# Shaping a nanobody to a DUF2007 domain

This site poses the problem of burying an oily helical surface while satisfying the charged side chains and exposed backbone around it. The target is a DUF2007 domain-containing protein from Bacillota, and the binder is a nanobody (VHH). All structures and binding effects here are computed predictions, with no experimental measurement behind them.

Target sequence: MSGDEKGNRPVVIASFLDPNEAHIFRGMLESEGIEAFVYHERSATIMPITISGVQVAVREKDLDIARSLLEEIRSG

Starting nanobody: QVQLQESGGGLVQAGGSLRLSCAASGTSVSRNTMGWYRQAPGKEREFVAAIYTDGSTLYADSVKGRFTISRDNAKNTVYLQMNSLKPEDTAVYYCAVIRLGPSGRGLYYYWGQGTQVTVSS

The two are predicted to dock like this:
């Protein structure tokens, strides 16, 4: 029941309709030394609550560094 | 400006081999995840192979064991060696730079112009 440290909890940072893209995204994070987790839409399709696509998550402790690797959005 | 130019496509008989090249400018192939995609007439563009910055690779199940992605950092070029070609490999092959997109948006791509591969039975 209690086993999750706050820094170890998965936090979703991206979702994909194509599972291949999720695996590419995970591999890119892992090539930079960031552990990543993939959650499949198959589980979401079985559940009453619908979650679209395949999600990629990182541990909360890695969230800041993972976000720093993403393309920056310029506001106008 | 990132630019990618593919070459090496052509007509080949089933069971044959081709090597595609992708010359990059405006970016370094060693500092980016590079990929190959393909698109057959009337079909969606589909993933073929990727090589990550650390040199590790990923392949679509349909090409595993037959295709090899590699790169030559000195020539700033990525390759796709395609062996044991089948008619279903017929497609336009695109080189891509693959980037981590803005938060929550997934992947972002820079595409080449494509090179035609035709495999006759």
């Amino acid at each position: 029941m209690s086993g999750d440290e706050k820094g170890n909890r998965p936090v979703v940072i991206a979702s994909f309709l194509d599972p291949n893209e999720a695996h590419i995204f995970r591999g890119m994070l892992e090539s930079e030394g960031i552990e990543a987790f993939v959650y499949h839409e198959r589980s979401a399709t079985i559940m009453p609550i619908t979650i679209s696509g395949v999600q990629v998550a990182v541990r909360e402790k890695d969230l800041d560094i993972a976000r720093s690797l993403l393309e920056e959005i310029r506001s106008g | 400006q990132v630019q990618l130019q593919e070459s090496g496509g052509g007509l080949v008989q089933a069971g044959g081999s081709l090597r595609l090249s992708c010359a990059a400018s405006g970016t370094s192939v060693s500092r980016n995840t590079m990929g190959w995609y393909r698109q057959a007439p009337g079909k969606e563009r589909e993933f073929v192979a990727a090589i990550y910055t650390d040199g590790s690779t990923l392949y679509a199940d349909s090409v595993k064991g037959r295709f090899t992605i590699s790169r030559d950092n000195a020539k700033n070029t990525v390759y796709l060696q395609m062996n044991s070609l089948k008619p279903e490999d017929t497609a336009v092959y695109y080189c891509a730079v693959i980037r981590l997109g803005p938060s929550g948006r997934g992947l972002y791509y820079y595409w080449g112009q494509g090179t035609q591969v035709t495999v006759s039975s």

Numbering runs sequentially along each chain. Initially, the binder's CDR2 lies against target His23, Ile24, Gly27, Met28 and Ser31, while CDR3 reaches target Glu21, Ile24, Phe25, Met28 and Leu70. Every replacement is made in the binder, on the parent sequence, meaning the best design so far.

## 1. p.Thr53Arg and p.Leu100Ile

If p.Thr53Arg with p.Leu100Ile is tested, it is predicted to come out ahead of the parent sequence. In CDR2, Thr53 only grazes the target, whereas the long, positive Arg53 forms a salt bridge with target Glu32. In CDR3, Ile100 keeps leucine's contacts with target Phe25, Met28 and Leu70. Binder Tyr52 also gains a hydrogen bond to the backbone of target Ile24. The replacements share the credit, and both carry forward.

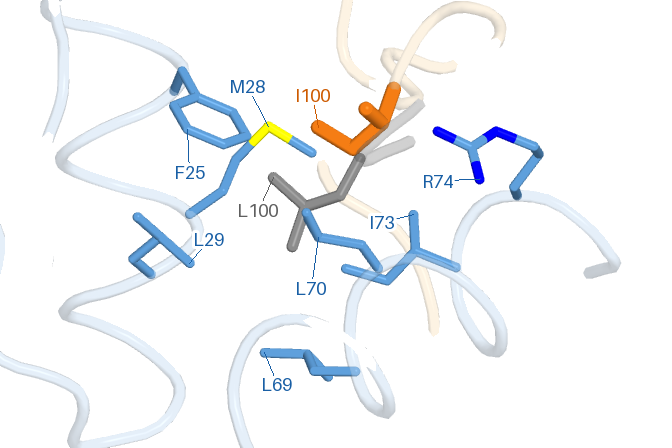
p.Leu100Ile near target Phe25, Met28 and Leu70, with the old side chain gray, the new one orange and target residues blue. In every panel, a dashed line is a polar contact in that particular model; some don't hold up in repeat predictions, and the text doesn't count them.

## 2. p.Tyr52Leu and p.Leu58Pro

For the p.Tyr52Leu, p.Leu58Pro variant, predicted affinity declines. Tyr52 covers target Gly27, Met28 and Ser31 besides making its hydrogen bond, but Leu52 touches only Gly27. Also in CDR2, Pro58 meets target His23 instead of Ile24, and the pose shifts. Losing the ring's broad coverage plausibly contributes. The parent sequence stays.

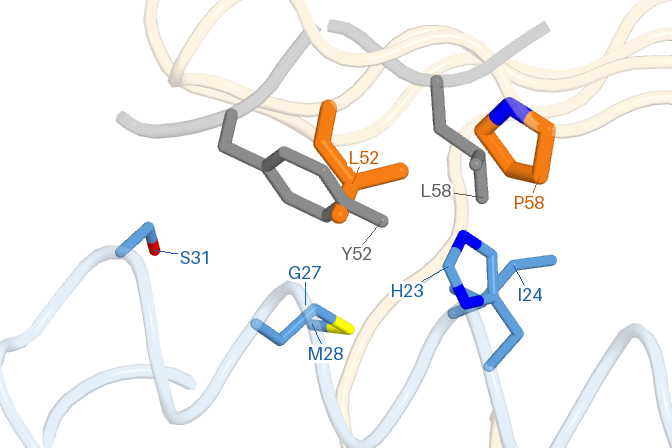
p.Tyr52Leu and p.Leu58Pro beside target His23, Ile24, Gly27, Met28 and Ser31.

## 3. p.Gly104Leu

For p.Gly104Leu, predicted binding to the target is higher. This CDR3 glycine hardly engages the target, while leucine rests against target Leu70, probably burying more nonpolar surface. Binder Ile100 gains a backbone hydrogen bond with target Ser75, which binder Tyr108 now touches too. This variant becomes the parent sequence.

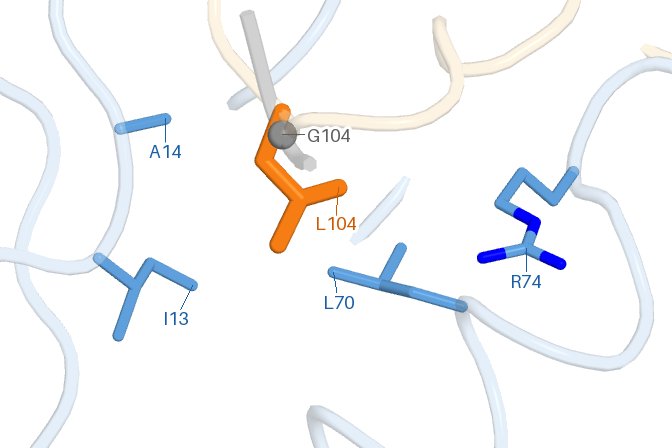
p.Gly104Leu near target Ile13, Ala14, Leu70 and Arg74.

## 4. p.Leu58Thr and p.Tyr110Ala

Against the target, p.Leu58Thr with p.Tyr110Ala makes for a worse predicted binder. The shorter, more polar Thr58 loses leucine's contact with target Ile24, and Ala110 gives up a faint CDR3 contact with target Gly76. The binder also loses Tyr52's hydrogen bond and the recent contacts with target Ser75. Uncovering Ile24 is a plausible cost. Neither replacement is kept.

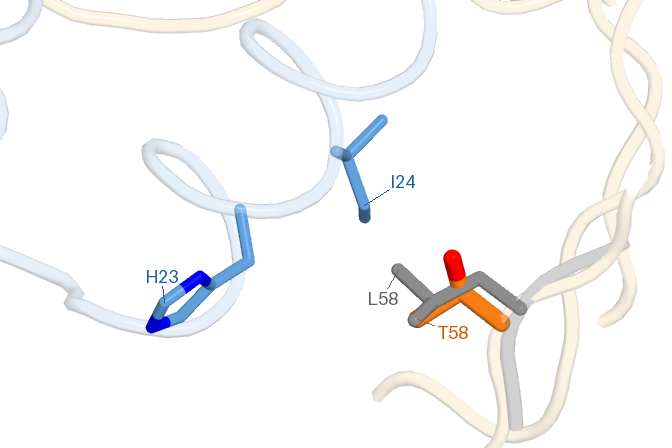
p.Leu58Thr beside target His23 and Ile24.

## 5. p.Tyr52Asn and p.Arg53Thr

Think of p.Tyr52Asn with p.Arg53Thr as a predicted downgrade to binding. Asn52 touches only target Gly27 and, although polar, does not reproduce tyrosine's hydrogen bond. Thr53 gives up the salt bridge with target Glu32. Either loss could matter, and the parent sequence stays.

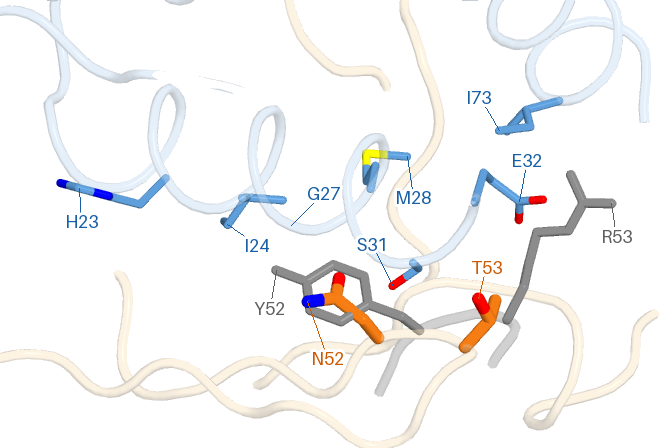
p.Tyr52Asn and p.Arg53Thr near target Ile24, Gly27, Met28, Ser31 and Glu32.

## 6. p.Leu107Ile

The p.Leu107Ile variant is expected to show much weaker binding than the parent sequence. Both CDR3 side chains touch target Phe16 and Glu21, but isoleucine trades target Ile24 for Phe25, and binder Ile100 and Tyr108 lose their contacts with target Ser75. Branching closer to the backbone may unsettle the loop, though the contacts do not fully explain so large a drop. Leu107 stays.

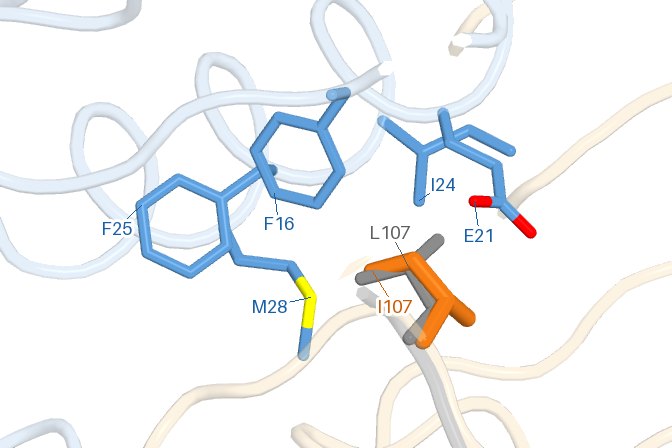
p.Leu107Ile among target Phe16, Glu21, Ile24 and Phe25.

## 7. p.Leu58Thr and p.Ile100Asp

If p.Leu58Thr with p.Ile100Asp is tested, it is predicted to fall behind the parent sequence. Thr58 again lets go of target Ile24. Asp100 trades target Ile73 for Leu70, and a backbone hydrogen bond with target Ser75 for one to Arg74. It places a carboxylate against target Phe25 and Leu70, where shedding water is probably costly. Both replacements are dropped.

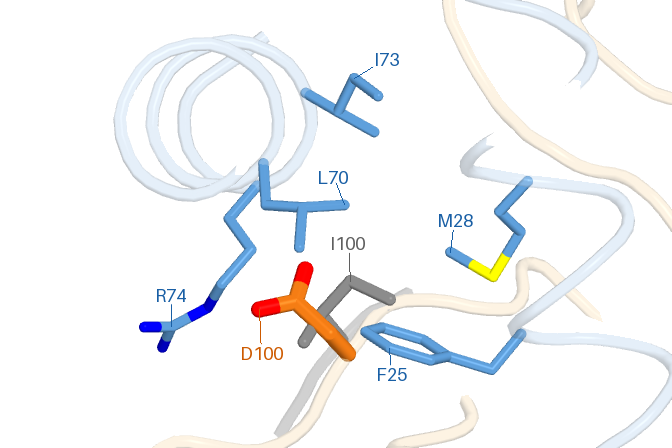
p.Ile100Asp near target Phe25, Leu70, Ile73 and Arg74.

## 8. p.Ser56Tyr and p.Ile100Tyr

For the p.Ser56Tyr, p.Ile100Tyr variant, predicted affinity declines sharply. In CDR2, Ser56 brushes target Ser31, and Tyr56 finds no lasting partner. Tyr100 keeps target Phe25 and reaches Ala14 and Phe16, but loses Ile73, Arg74 and the backbone bond with Ser75. The ring may be too long for isoleucine's seat, though its effect is not isolated. The parent sequence stays.

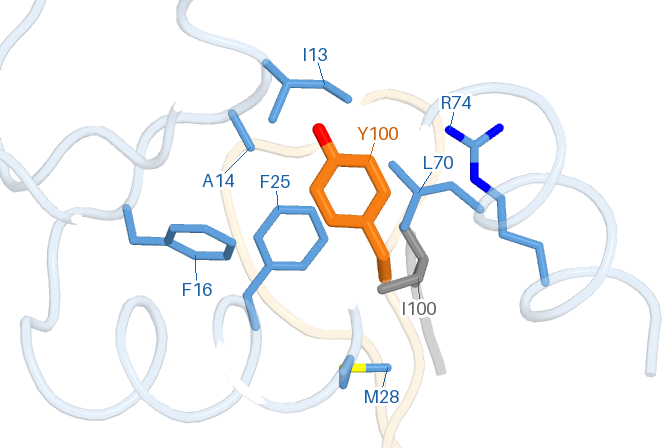
p.Ile100Tyr near target Ala14, Phe16, Phe25 and Arg74.

## 9. p.Leu104Asn and p.Tyr108Ser

For p.Leu104Asn with p.Tyr108Ser, modelled binding is higher. Asn104 retains the contact with target Leu70, adds Ala14, and hydrogen-bonds to Arg74 and the backbone of Ile13. The backbones of binder Asn104 and Gly106 both pair with target Ser15. In the same loop, Ser108 hydrogen-bonds to target Ser75, which tyrosine simply leans on.

Small polar side chains seem well suited to this strand edge and the target's tail, though their shares of the gain are unknown. Both carry forward.

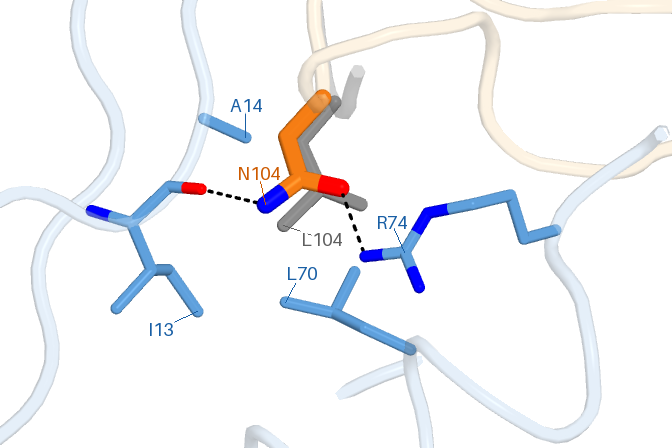
p.Leu104Asn beside target Ile13, Ala14, Leu70 and Arg74.

## 10. p.Arg53Thr and p.Ile100Leu

Against the target, p.Arg53Thr with p.Ile100Leu makes for an essentially unchanged predicted binder. Arg53 by now forms salt bridges with target Glu32 and Glu72, whereas Thr53 hydrogen-bonds to Glu32. Leu100 keeps isoleucine's packing but loses its backbone bonds with target Ile73 and Ser75. Undoing the first variant thus costs little here, perhaps because the new CDR3 bonds compensate. The parent sequence stays.

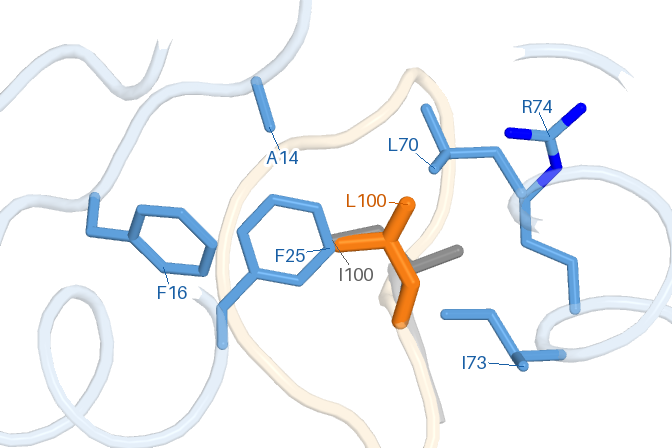
p.Ile100Leu among target Phe16, Phe25, Leu70, Ile73 and Arg74.

## 11. p.Arg105Leu and p.Gly106Pro

Think of p.Arg105Leu with p.Gly106Pro as a large predicted downgrade to binding. In CDR3, Leu105 makes more contact than arginine, lying against target Ala14 and Ser15. However, Pro106 loses glycine's backbone bond with target Ser15, and binder Asn104 loses its bond to target Ile13. Proline is rigid and lacks an amide hydrogen, so it probably disrupts pairing along the strand. Neither replacement is kept.

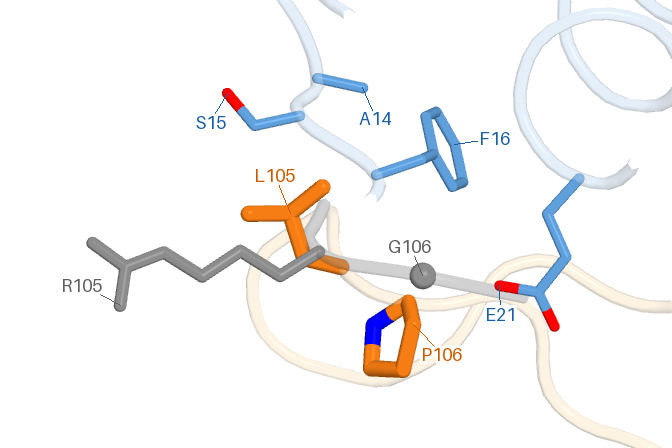
p.Arg105Leu and p.Gly106Pro near target Ala14, Ser15, Phe16 and Glu21.

## 12. p.Tyr52Leu

The p.Tyr52Leu variant is expected to bind much more weakly than the parent sequence. Leucine again keeps only target Gly27, losing Met28, Ser31 and the hydrogen bond to the Ile24 backbone. This time the replacement stands alone. A flat ring probably suits the opening that glycine leaves on the helix, with the hydroxyl fixing it in place. Tyr52 stays.

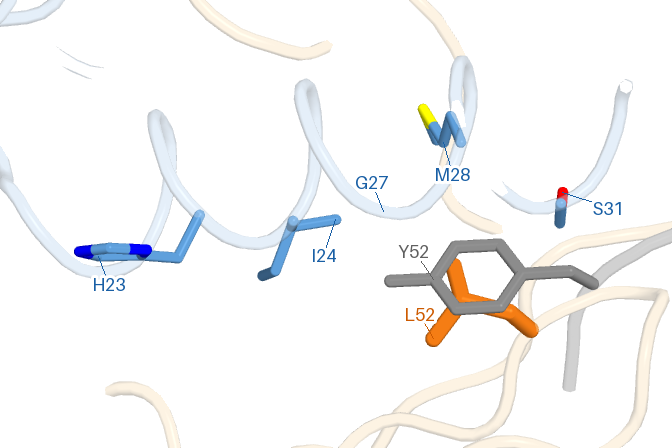
p.Tyr52Leu beside target Ile24, Gly27, Met28 and Ser31.

## 13. p.Arg99Ile and p.Ile100Pro

If p.Arg99Ile with p.Ile100Pro is tested, it is predicted to come out about level with the parent sequence. In CDR3, Ile99 touches target Ile73 as arginine does. Pro100 keeps target Phe25, Leu70 and Ile73 and trades Phe16 for Met28. Backbone bonds from binder Pro100 and Gly101 to target Arg74 replace those with Ile73 and Ser75. A compact nonpolar residue apparently suffices at position 100. The parent sequence stays.

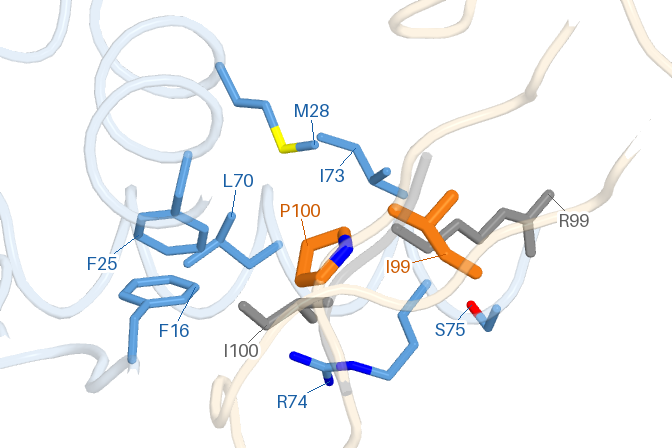
p.Arg99Ile and p.Ile100Pro near target Phe25, Met28, Leu70, Ile73 and Arg74.

## 14. p.Asp54Glu

For the p.Asp54Glu variant, predicted affinity holds roughly steady. Both acidic CDR2 side chains rest against target Ser31, and the extra methylene reaches no new partner. The replacement is not adopted.

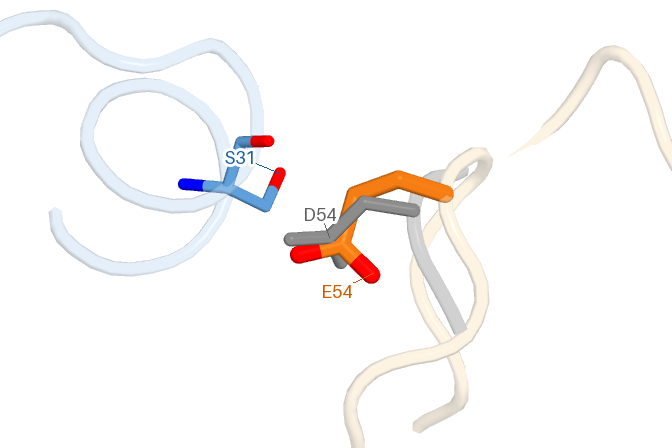
p.Asp54Glu beside target Ser31.

## 15. p.Ile98Trp and p.Ile100Trp

For p.Ile98Trp with p.Ile100Trp, computed binding is far lower. In CDR3, Trp98 keeps target Ile24 but loses Met28. Trp100 trades target Phe16 for Ala14 and loses the backbone bond with Ser75. Binder Asn104 also loses its hold on target Ile13, Ala14 and Ser15, suggesting that the added bulk pushes the loop off the strand. The parent sequence stays.

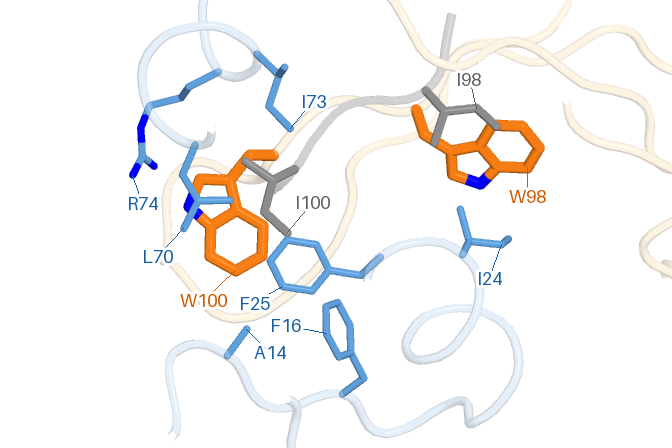
p.Ile98Trp and p.Ile100Trp near target Ala14, Phe16, Ile24 and Phe25.

## 16. p.Tyr52Leu and p.Ile100Phe

Against the target, p.Tyr52Leu with p.Ile100Phe makes for a worse predicted binder. Leu52 again touches only target Gly27. The pose shifts, and Phe100 keeps target Phe25 and Leu70 while moving toward Met28, Leu29, Glu32 and Leu69, without isoleucine's backbone bonds. Since p.Tyr52Leu alone is predicted to do more harm, phenylalanine cannot be assigned the blame. Neither replacement is kept.

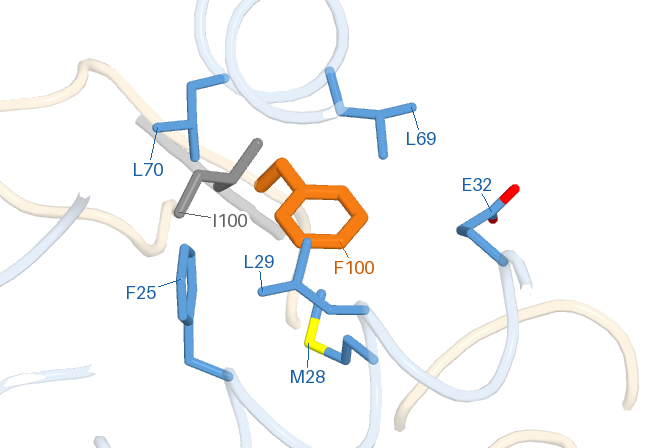
p.Ile100Phe near target Phe25, Met28, Leu29, Glu32, Leu69 and Leu70, with the old binder laid onto the new pose.

## The resulting design

The best design is variant 9, which differs from the start by p.Thr53Arg, p.Leu100Ile, p.Gly104Asn and p.Tyr108Ser. It is predicted to bind far better than the starting nanobody, with a confidently modelled interface.

Final nanobody: QVQLQESGGGLVQAGGSLRLSCAASGTSVSRNTMGWYRQAPGKEREFVAAIYRDGSTLYADSVKGRFTISRDNAKNTVYLQMNSLKPEDTAVYYCAVIRIGPSNRGLSYYWGQGTQVTVSS

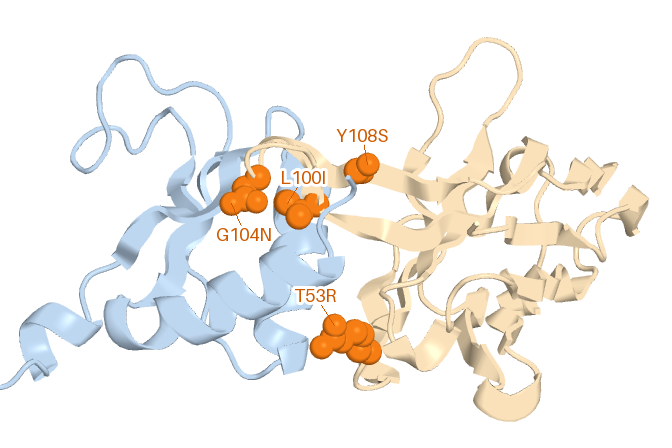
The final complex, with the target pale blue, the binder pale orange and side chains that differ from the start as orange spheres.

## What the target wants

The predictions favor a binder with tyrosine at 52, lying over target Gly27 and Met28, and leucine at 107, beside target Phe16 and Ile24. Single replacements support both choices. Paired replacements suggest keeping Leu58 and Ile98 against target Ile24, and a compact nonpolar residue at 100, whether isoleucine, leucine or proline, against target Phe25 and Leu70.

At the rim, they favor hydrogen bonding, with binder Asn104 and Gly106 along the target's Ile13 to Ser15 strand and binder Ser108 at target Ser75. Binder Arg53 complements target Glu32 and Glu72 but appears dispensable, and position 54 accepts either acid.

The predictions argue against shrinking binder Tyr52 or putting isoleucine at 107. Less certainly, because other replacements accompany them, they disfavor proline at 106, threonine or proline at 58, tryptophan at 98, and aspartate, tyrosine or tryptophan at 100.